Side-chain swaps in a minibinder against an activator of Hsp90 ATPase homologue domain

The target is Activator of Hsp90 ATPase homologue 1/2-like C-terminal domain-containing protein.

Target sequence: MSVDAVLDGDQLIASRQLGADPELVWTMFTTPAHLAAFWGGDHATVTPESVVVDLRVGGTFELETRGPDGSTHRLSFRYEAIDPPNRLVLTEPRTGLTTAISLRPSAGGTSVTIHQRRLPPELQTEQARAGLAGILRRLGAVADELTDERRRSR

Starting binder: SEEEDGELDAEANYFLSQLARKIAIGEDEDSILKALRNAVRAIKKAKNEELAEEMRDTIRRWVERLVERSGDDSFLEAFEETEAED

Backbone model:
């Protein structure tokens, strides 16, 4: 299924359907190796050993992304809510940008919704919308691979 | 090639996004200046001319705000110098 992504003022909402169940998708959002595979979206890569997941309220999610020219950028978020396997909320502390990830059982798989609020004006752009859509597109590709691997292993 | 053109356009999007984040989180002047030059250079390589023009207009608006807030012409000078590079 395709990715839907809409920018509306200081909010950005993106969603897609996955065949993977909510517990697998939860694992993808909370495991460093899986995060490294999809968080860079369509045009950046994640340095795998850079991913830090301290999965507790007040804990940190950090990673380094590498752009197409080899340049790097460090991202840092704080966990605000952790409700496995259905809901994860992150903030960027310096701006208050809030990202809520919701995983709802749907059609034998998972409906994934990412809702960003308090976007700074500089991030209220088509580039930000496309970036989030790319992350969800990449998430779907990785989820399909993991589902296929589990089927073959069993 | 069409694949190479798409990669150059993706680089421009990436660098514009990095510049936007650095401005939004209030990184120091040197960090923002470096990101600004990188974004302008990437936009000059982009093959989608309409997209590149939109990106350039966006950067100009951000630079104007940075200069207004700081009273520091360095952002405008960096933008113009990088635009003028061959």
């Amino acid at each position: 299924m395709s990715v839907d992504a809409v920018l509306d003022g200081d909010q950005l909402i993106a969603s897609r359907q996955l065949g993977a169940d909510p517990e697998l998708v939860w694992t993808m959002f909370t495991t460093p190796a899986h995060l490294a595979a999809f968080w860079g979206g369509d045009h950046a890569t994640v340095t795998p050993e850079s991913v830090v997941v301290d999965l507790r309220v007040g804990g940190t999610f950090e990673l380094e992304t590498r752009g197409p020219d080899g340049s790097t950028h460090r991202l840092s978020f704080r966990y605000e809510a952790i409700d496995p396997p259905n809901r994860l909320v992150l903030t960027e502390p310096r701006t208050g940008l809030t990202t809520a990830i919701s995983l709802r059982p749907s059609a034998g798989g998972t409906s994934v919704t990412i809702h960003q609020r308090r976007l700074p004006p500089e991030l209220q752009t088509e580039q930000a919308r496309a970036g989030l859509a790319g992350i969800l597109r990449r998430l779907g590709a990785v989820a399909d691979e993991l589902t296929d691997e589990r089927r073959r292993s069993r | 090639s069409e694949e190479e053109d798409g990669e150059l356009d993706a680089e421009a999007n990436y660098f514009l996004s990095q510049l936007a984040r650095k401005i939004a989180i209030g990184e120091d002047e040197d960090s923002i200046l470096k990101a600004l030059r990188n974004a302008v250079r990437a936009i000059k390589k982009a093959k989608n001319e309409e997209l590149a023009e939109e990106m350039r207009d966006t950067i100009r608006r951000w630079v104007e705000r940075l200069v207004e807030r700081s009273g520091d012409d360095s952002f405008l000078e960096a933008f113009e110098e990088t635009e003028a590079e061959d």

All structures and outcomes here are computed predictions, and none has been measured in the lab.

The first trial swaps R to L at binder position 21, and predicted binding is essentially unchanged. In the binder's first helix, R21 only grazes the target's H73 and L123, while leucine rests against L123. That hydrophobic contact brings no clear gain, so the starting design remains the parent sequence.

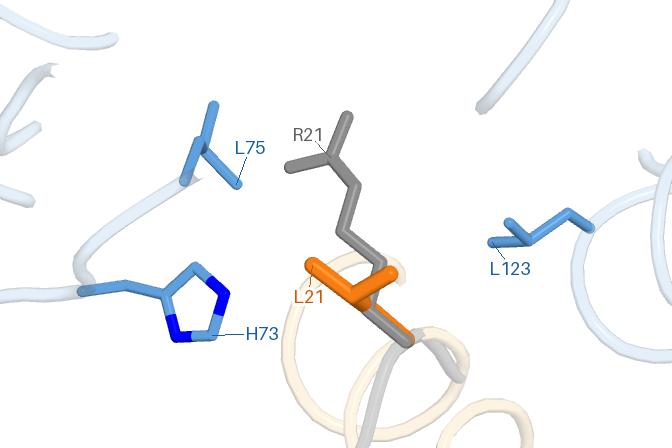
R to L at position 21 near H73, L75 and L123, with the old side chain gray, the new one orange and target residues blue. Dashes in these pictures mark polar contacts in a single prediction; the text goes by what most predictions agree on, which may be fewer bonds.

Trial 2 swaps S to D at position 17 and is predicted to bind more weakly. The serine just brushes the target's Q127, and the variant cannot be placed reliably. A charge may be costly at the edge of the interface, but the contacts don't settle it.

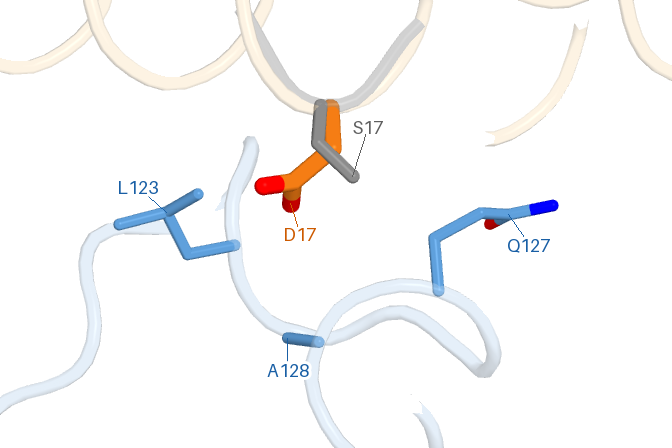
S to D at position 17, with the target's L123, Q127 and A128.

Trial 3 combines E to Q at position 11, R to K at 21 and A to V at 24. Predicted binding weakens. In the parent, E11 lies against the target's P68 and A24 against its P120. The variant has no dependable placement, and no single swap can be blamed.

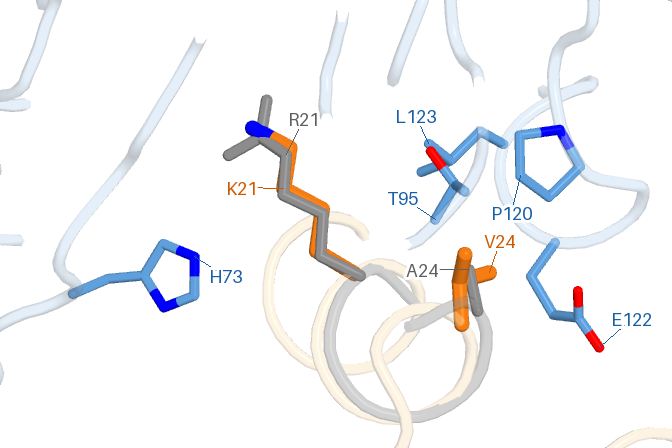
A to V at position 24 and R to K at 21, with the target's H73, T95, P120, E122 and L123.

With A to S at position 10, N to D at 13 and M to E at 55, trial 4 is expected to bind more weakly. N13 hydrogen bonds to the target's Q127, M55 skims that same residue, and A10 skims the target's H43. Two acids near Q127 may be unwelcome, though the variant's position is too uncertain to tell.

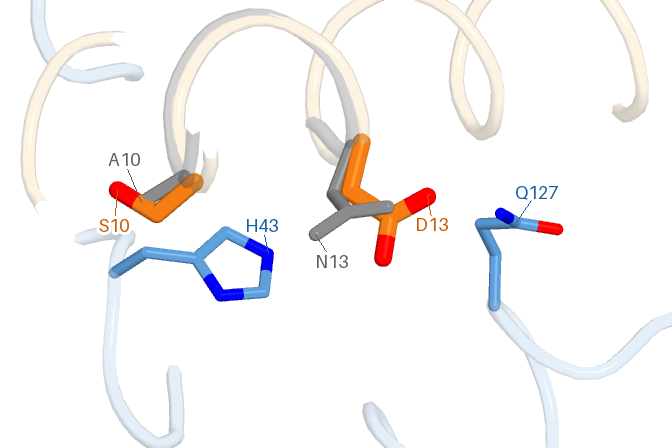
N to D at position 13 and A to S at 10, overlaid on the parent's pose near the target's H43 and Q127.

Trial 5 swaps W to N at position 62, in the third helix, and is predicted to bind much more tightly. Tryptophan leans on the target's E122. Asparagine keeps that contact and adds a hydrogen bond to the E122 backbone. Binder A20 also reaches target L123, A24 reaches E122, and K22 hydrogen bonds to target H73, suggesting that the smaller side chain lets the first helix settle in. This becomes the parent sequence.

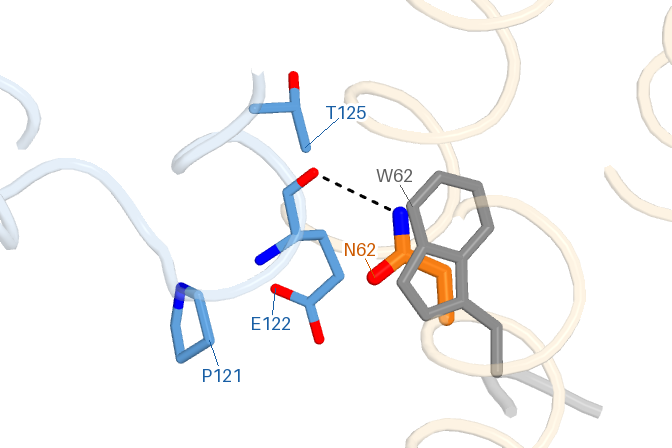
W to N at position 62, with the target's P121, E122 and T125.

Trial 6 makes Y to F at position 14, S to T at 17 and Q to H at 18, giving tighter predicted binding. F14 keeps tyrosine's contacts with the target's A44, G67 and P68 and extends to H73. H18 hydrogen bonds to H73, where glutamine in this parent merely touches it, and binder K22 loses its own bond there. T17 stays as peripheral as serine. The rings around H73 plausibly help, and all three swaps carry forward.

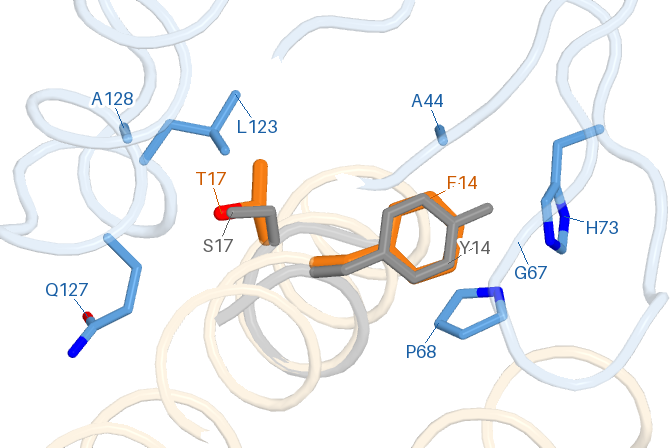
Y to F at position 14 and S to T at 17, with the target's A44, G67, P68, H73, L123, Q127 and A128.

Trial 7, F to K at position 15, is predicted to bind more tightly. Phenylalanine sits against the target's acidic D69, whereas lysine forms a salt bridge with it. The charge pairing seems to outweigh the costs: binder E11 comes close to the like-charged D69, and binder N38 and the I25 backbone lose hydrogen bonds to target D69 and R94, respectively. K15 joins the parent sequence.

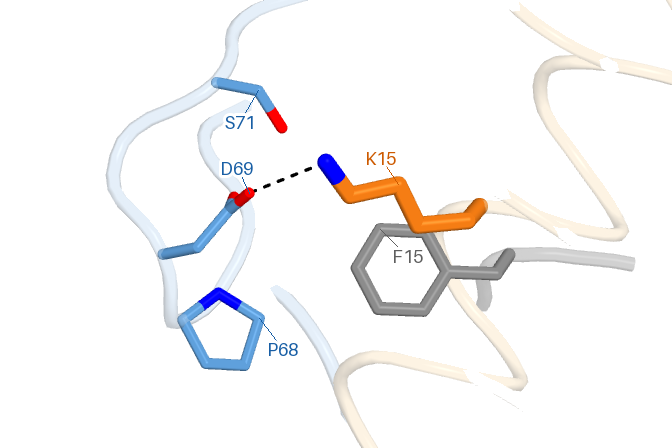
F to K at position 15, with the target's P68, D69 and S71.

Trial 8 swaps E to R at position 11, K to H at 15 and H to Y at 18. The variant is predicted to bind much more weakly. R11 removes the like-charge pairing with target D69 but makes no salt bridge, and H15 offers D69 only a hydrogen bond. Y18 still touches target H73 but bonds to the backbone of neighboring T72 instead. Giving up the salt bridge and the H73 bond could both contribute.

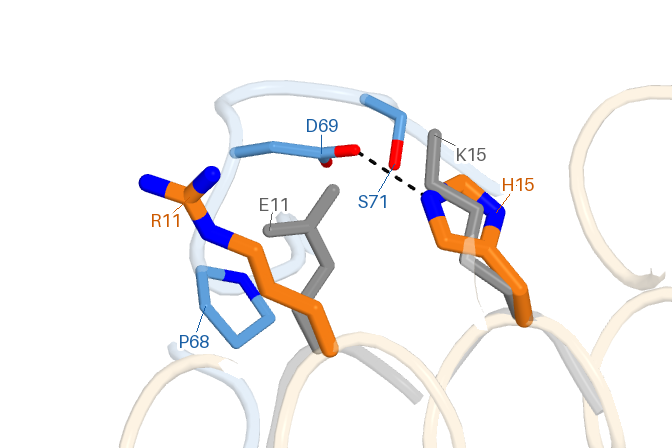
E to R at position 11 and K to H at 15, with the target's P68, D69 and S71.

For trial 9, with F to L at position 14, I to W at 25 and N to M at 62, predicted binding is far weaker. The binder moves to a different pose. L14 has no lasting contact, W25 leaves target R94 for H34 and L146, and M62 leaves target E122 for E23 and P85. Changing several anchors together probably undermines the original fit.

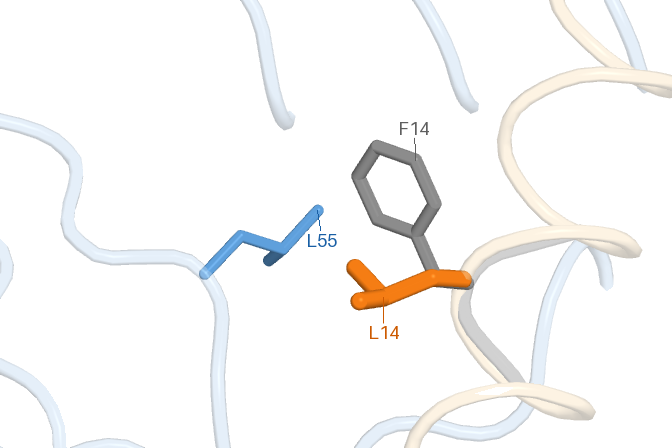
F to L at position 14, with the parent laid onto the new pose and the target's L55 drawn.

Trial 10 returns H to Q at position 18 and is expected to bind more weakly. Both side chains touch and hydrogen bond to target H73, so the ring may simply fit better. Elsewhere, binder R21 loses a salt bridge to target E92, and binder T58 a hydrogen bond to target Q127. This isolated swap supports histidine's part in trial 6.

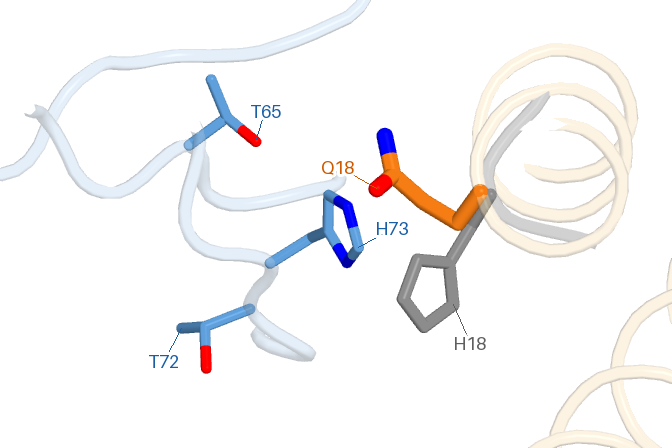
H to Q at position 18, with the target's T65, T72 and H73.

Trial 11 makes L to F at position 16, A to P at 20 and E to I at 54, and predicted binding falls sharply. The parent's residues meet the target's Q127, E122 and E126, respectively, but the variant finds no reliable arrangement. Proline is the natural suspect because it disrupts helical hydrogen bonding, though it isn't tested alone.

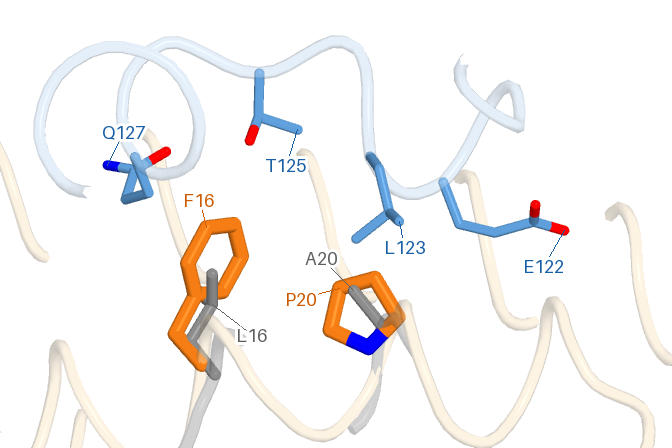
A to P at position 20 and L to F at 16, with the target's E122, L123, T125 and Q127.

Trial 12 swaps A to G at position 20, A to Y at 24 and I to L at 25. It is predicted to bind much more weakly. G20 nearly loses contact with target E122. Y24 hydrogen bonds to target E92 and spreads across T95, P120 and L123, while L25 keeps isoleucine's contact with R94. Glycine may loosen the helix and tyrosine may shift its seating, since binder N13, F14 and T58 all lose contacts.

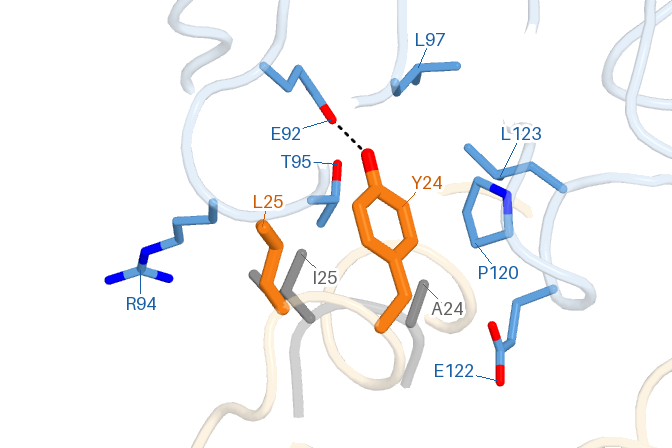
A to Y at position 24 and I to L at 25, with the target's E92, R94, T95, L97, P120, E122 and L123.

R to M at position 21, in trial 13, weakens predicted binding. In this parent, arginine hydrogen bonds to target H73, forms a salt bridge with E92 and lies along L75 and L123. Methionine keeps only L123. That likely explains the contrast with trial 1, where arginine has little to lose.

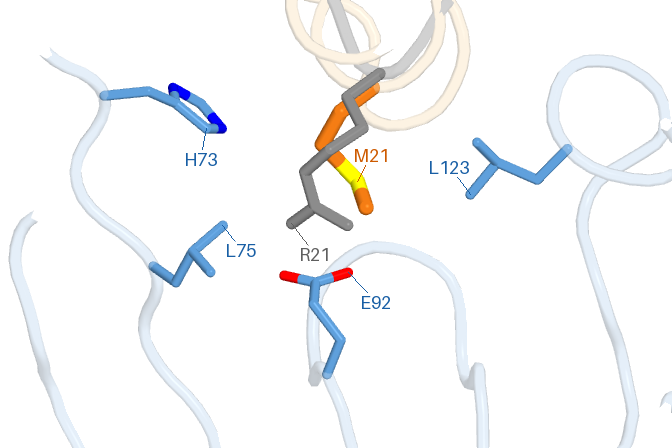
R to M at position 21, with the target's H73, L75, E92 and L123.

Trial 14 swaps I to R at position 25, with little change in predicted binding. R25 keeps the contact with target R94, adds a backbone hydrogen bond to it and forms a salt bridge with target E92. Binder R21 loses its own bridge to E92, so the two arginines seem merely to trade a partner. The parent keeps I25.

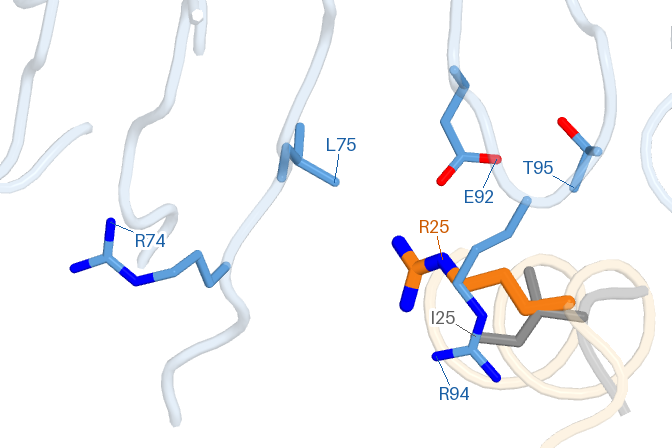
I to R at position 25, with the target's R74, L75, E92, R94 and T95.

With E to R at position 11, K to R at 15 and R to N at 21, trial 15 is expected to bind far more weakly. R15 preserves the salt bridge to target D69, but N21 gives up target H73, L75 and E92. As in trial 8, which also has R11, binder N13 loses target H43 and binder F14 loses target T65. Both R11 and N21 are therefore suspects.

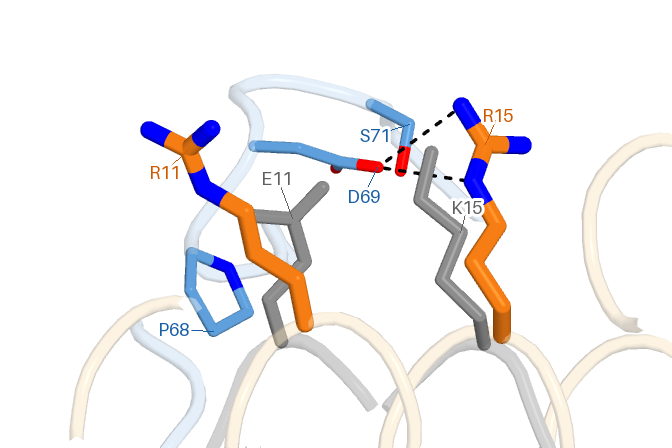
E to R at position 11 and K to R at 15, with the target's P68, D69 and S71.

Trial 16 combines L to F at position 16, I to V at 43 and T to I at 58, and is predicted to bind more tightly. F16 lies against target Q127 as leucine does, and position 43, in the second helix, stays clear of the target. I58 keeps target T125 but drops threonine's hydrogen bond to Q127. Binder R21 loses its bridge to target E92, which I25 now touches, and binder E54 moves away from the like-charged target E126. Better hydrophobic fit or less repulsion could be responsible, but the contacts don't single out a cause. All three swaps enter the parent sequence.

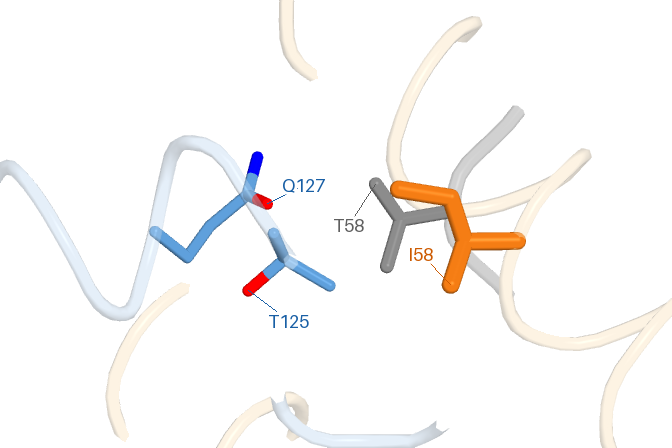
T to I at position 58, with the target's T125 and Q127.

Trial 17 swaps I to V at position 23, A to D at 24 and G to Y at 26. Predicted binding is much weaker, and the variant cannot be positioned with confidence. I23 and A24 both sit against target E122, so an aspartate there could be repelled. Replacing G26, near target R94, may also strain the loop after the first helix.

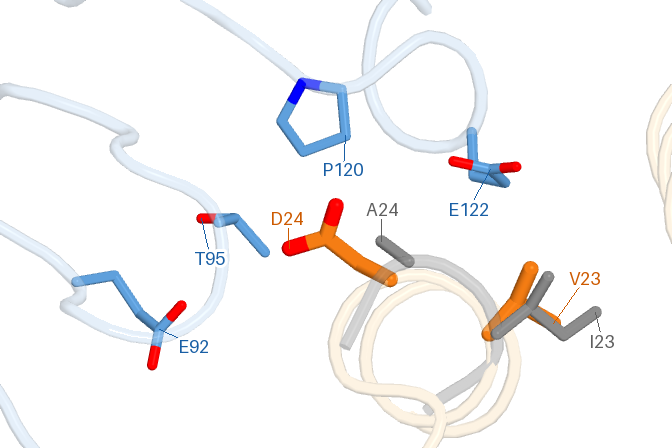
A to D at position 24 and I to V at 23, overlaid on the parent's pose near the target's E92, T95, P120 and E122.

Trial 18 makes E to N at position 11, R to M at 21 and N to F at 62, and is predicted to bind about as tightly as the parent. N11 removes the like-charge pairing with target D69 but also loses a hydrogen bond to its backbone. M21 keeps target L123 and loses L75, while F62 still touches target E122. In this parent, R21 and N62 already lack their earlier polar bonds, which may make them easier to replace, or the effects may cancel. The swaps are not kept.

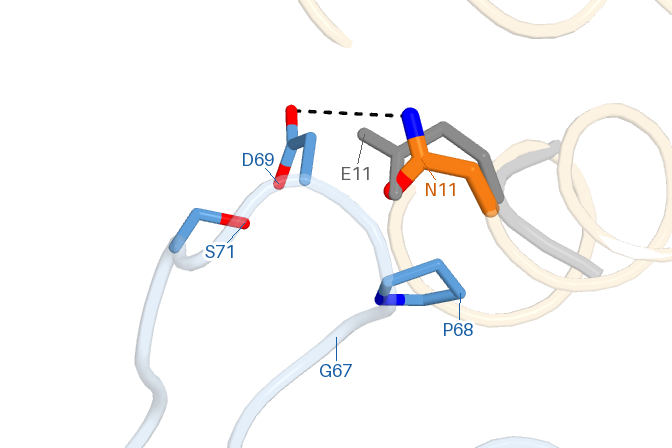
E to N at position 11, with the target's G67, P68, D69 and S71.

The best design overall comes from trial 16, with a confidently modelled interface and much tighter predicted binding than the start. It carries F14, K15, F16, T17, H18, V43, I58 and N62.

Final binder: SEEEDGELDAEANFKFTHLARKIAIGEDEDSILKALRNAVRAVKKAKNEELAEEMRDIIRRNVERLVERSGDDSFLEAFEETEAED

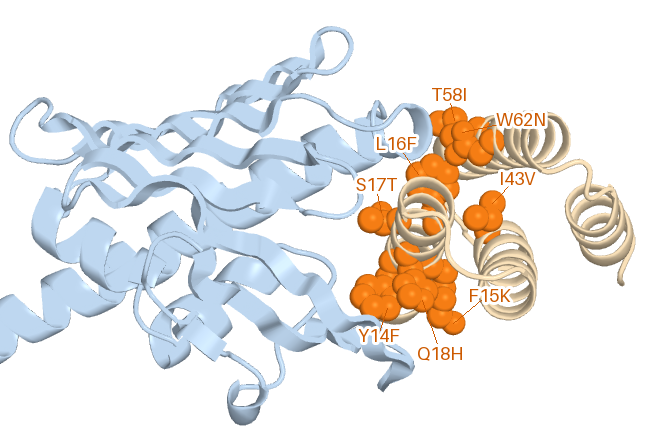
The final complex, with the target pale blue, the binder pale orange and side chains that differ from the start as orange spheres.

The predictions favor a binder whose first helix carries most of the interface. It presents an aromatic ring at 14 over the target's A44 and T65 to G67, a positive charge at 15 for target D69, and histidine at 18 against target H73. Alanines at 20 and 24 and isoleucine at 23 fit around target P120 and E122. Arginine at 21 matters most when it reaches target H73 and E92, while 25 accepts isoleucine or arginine beside target R94.

Binder F16, M55 and I58 cover target T125 and Q127, although their individual value is unproven. In the third helix, R65 and R69 form salt bridges with target E122, and asparagine at 62 is strongly favored over tryptophan, though phenylalanine is tolerated alongside other swaps.

The predictions disfavor aspartate at 17 and glutamine in place of H18. On the less certain evidence of combined swaps, they also argue against arginine at 11, proline or glycine at 20, bulky or acidic residues at 24, and new acids beside target Q127.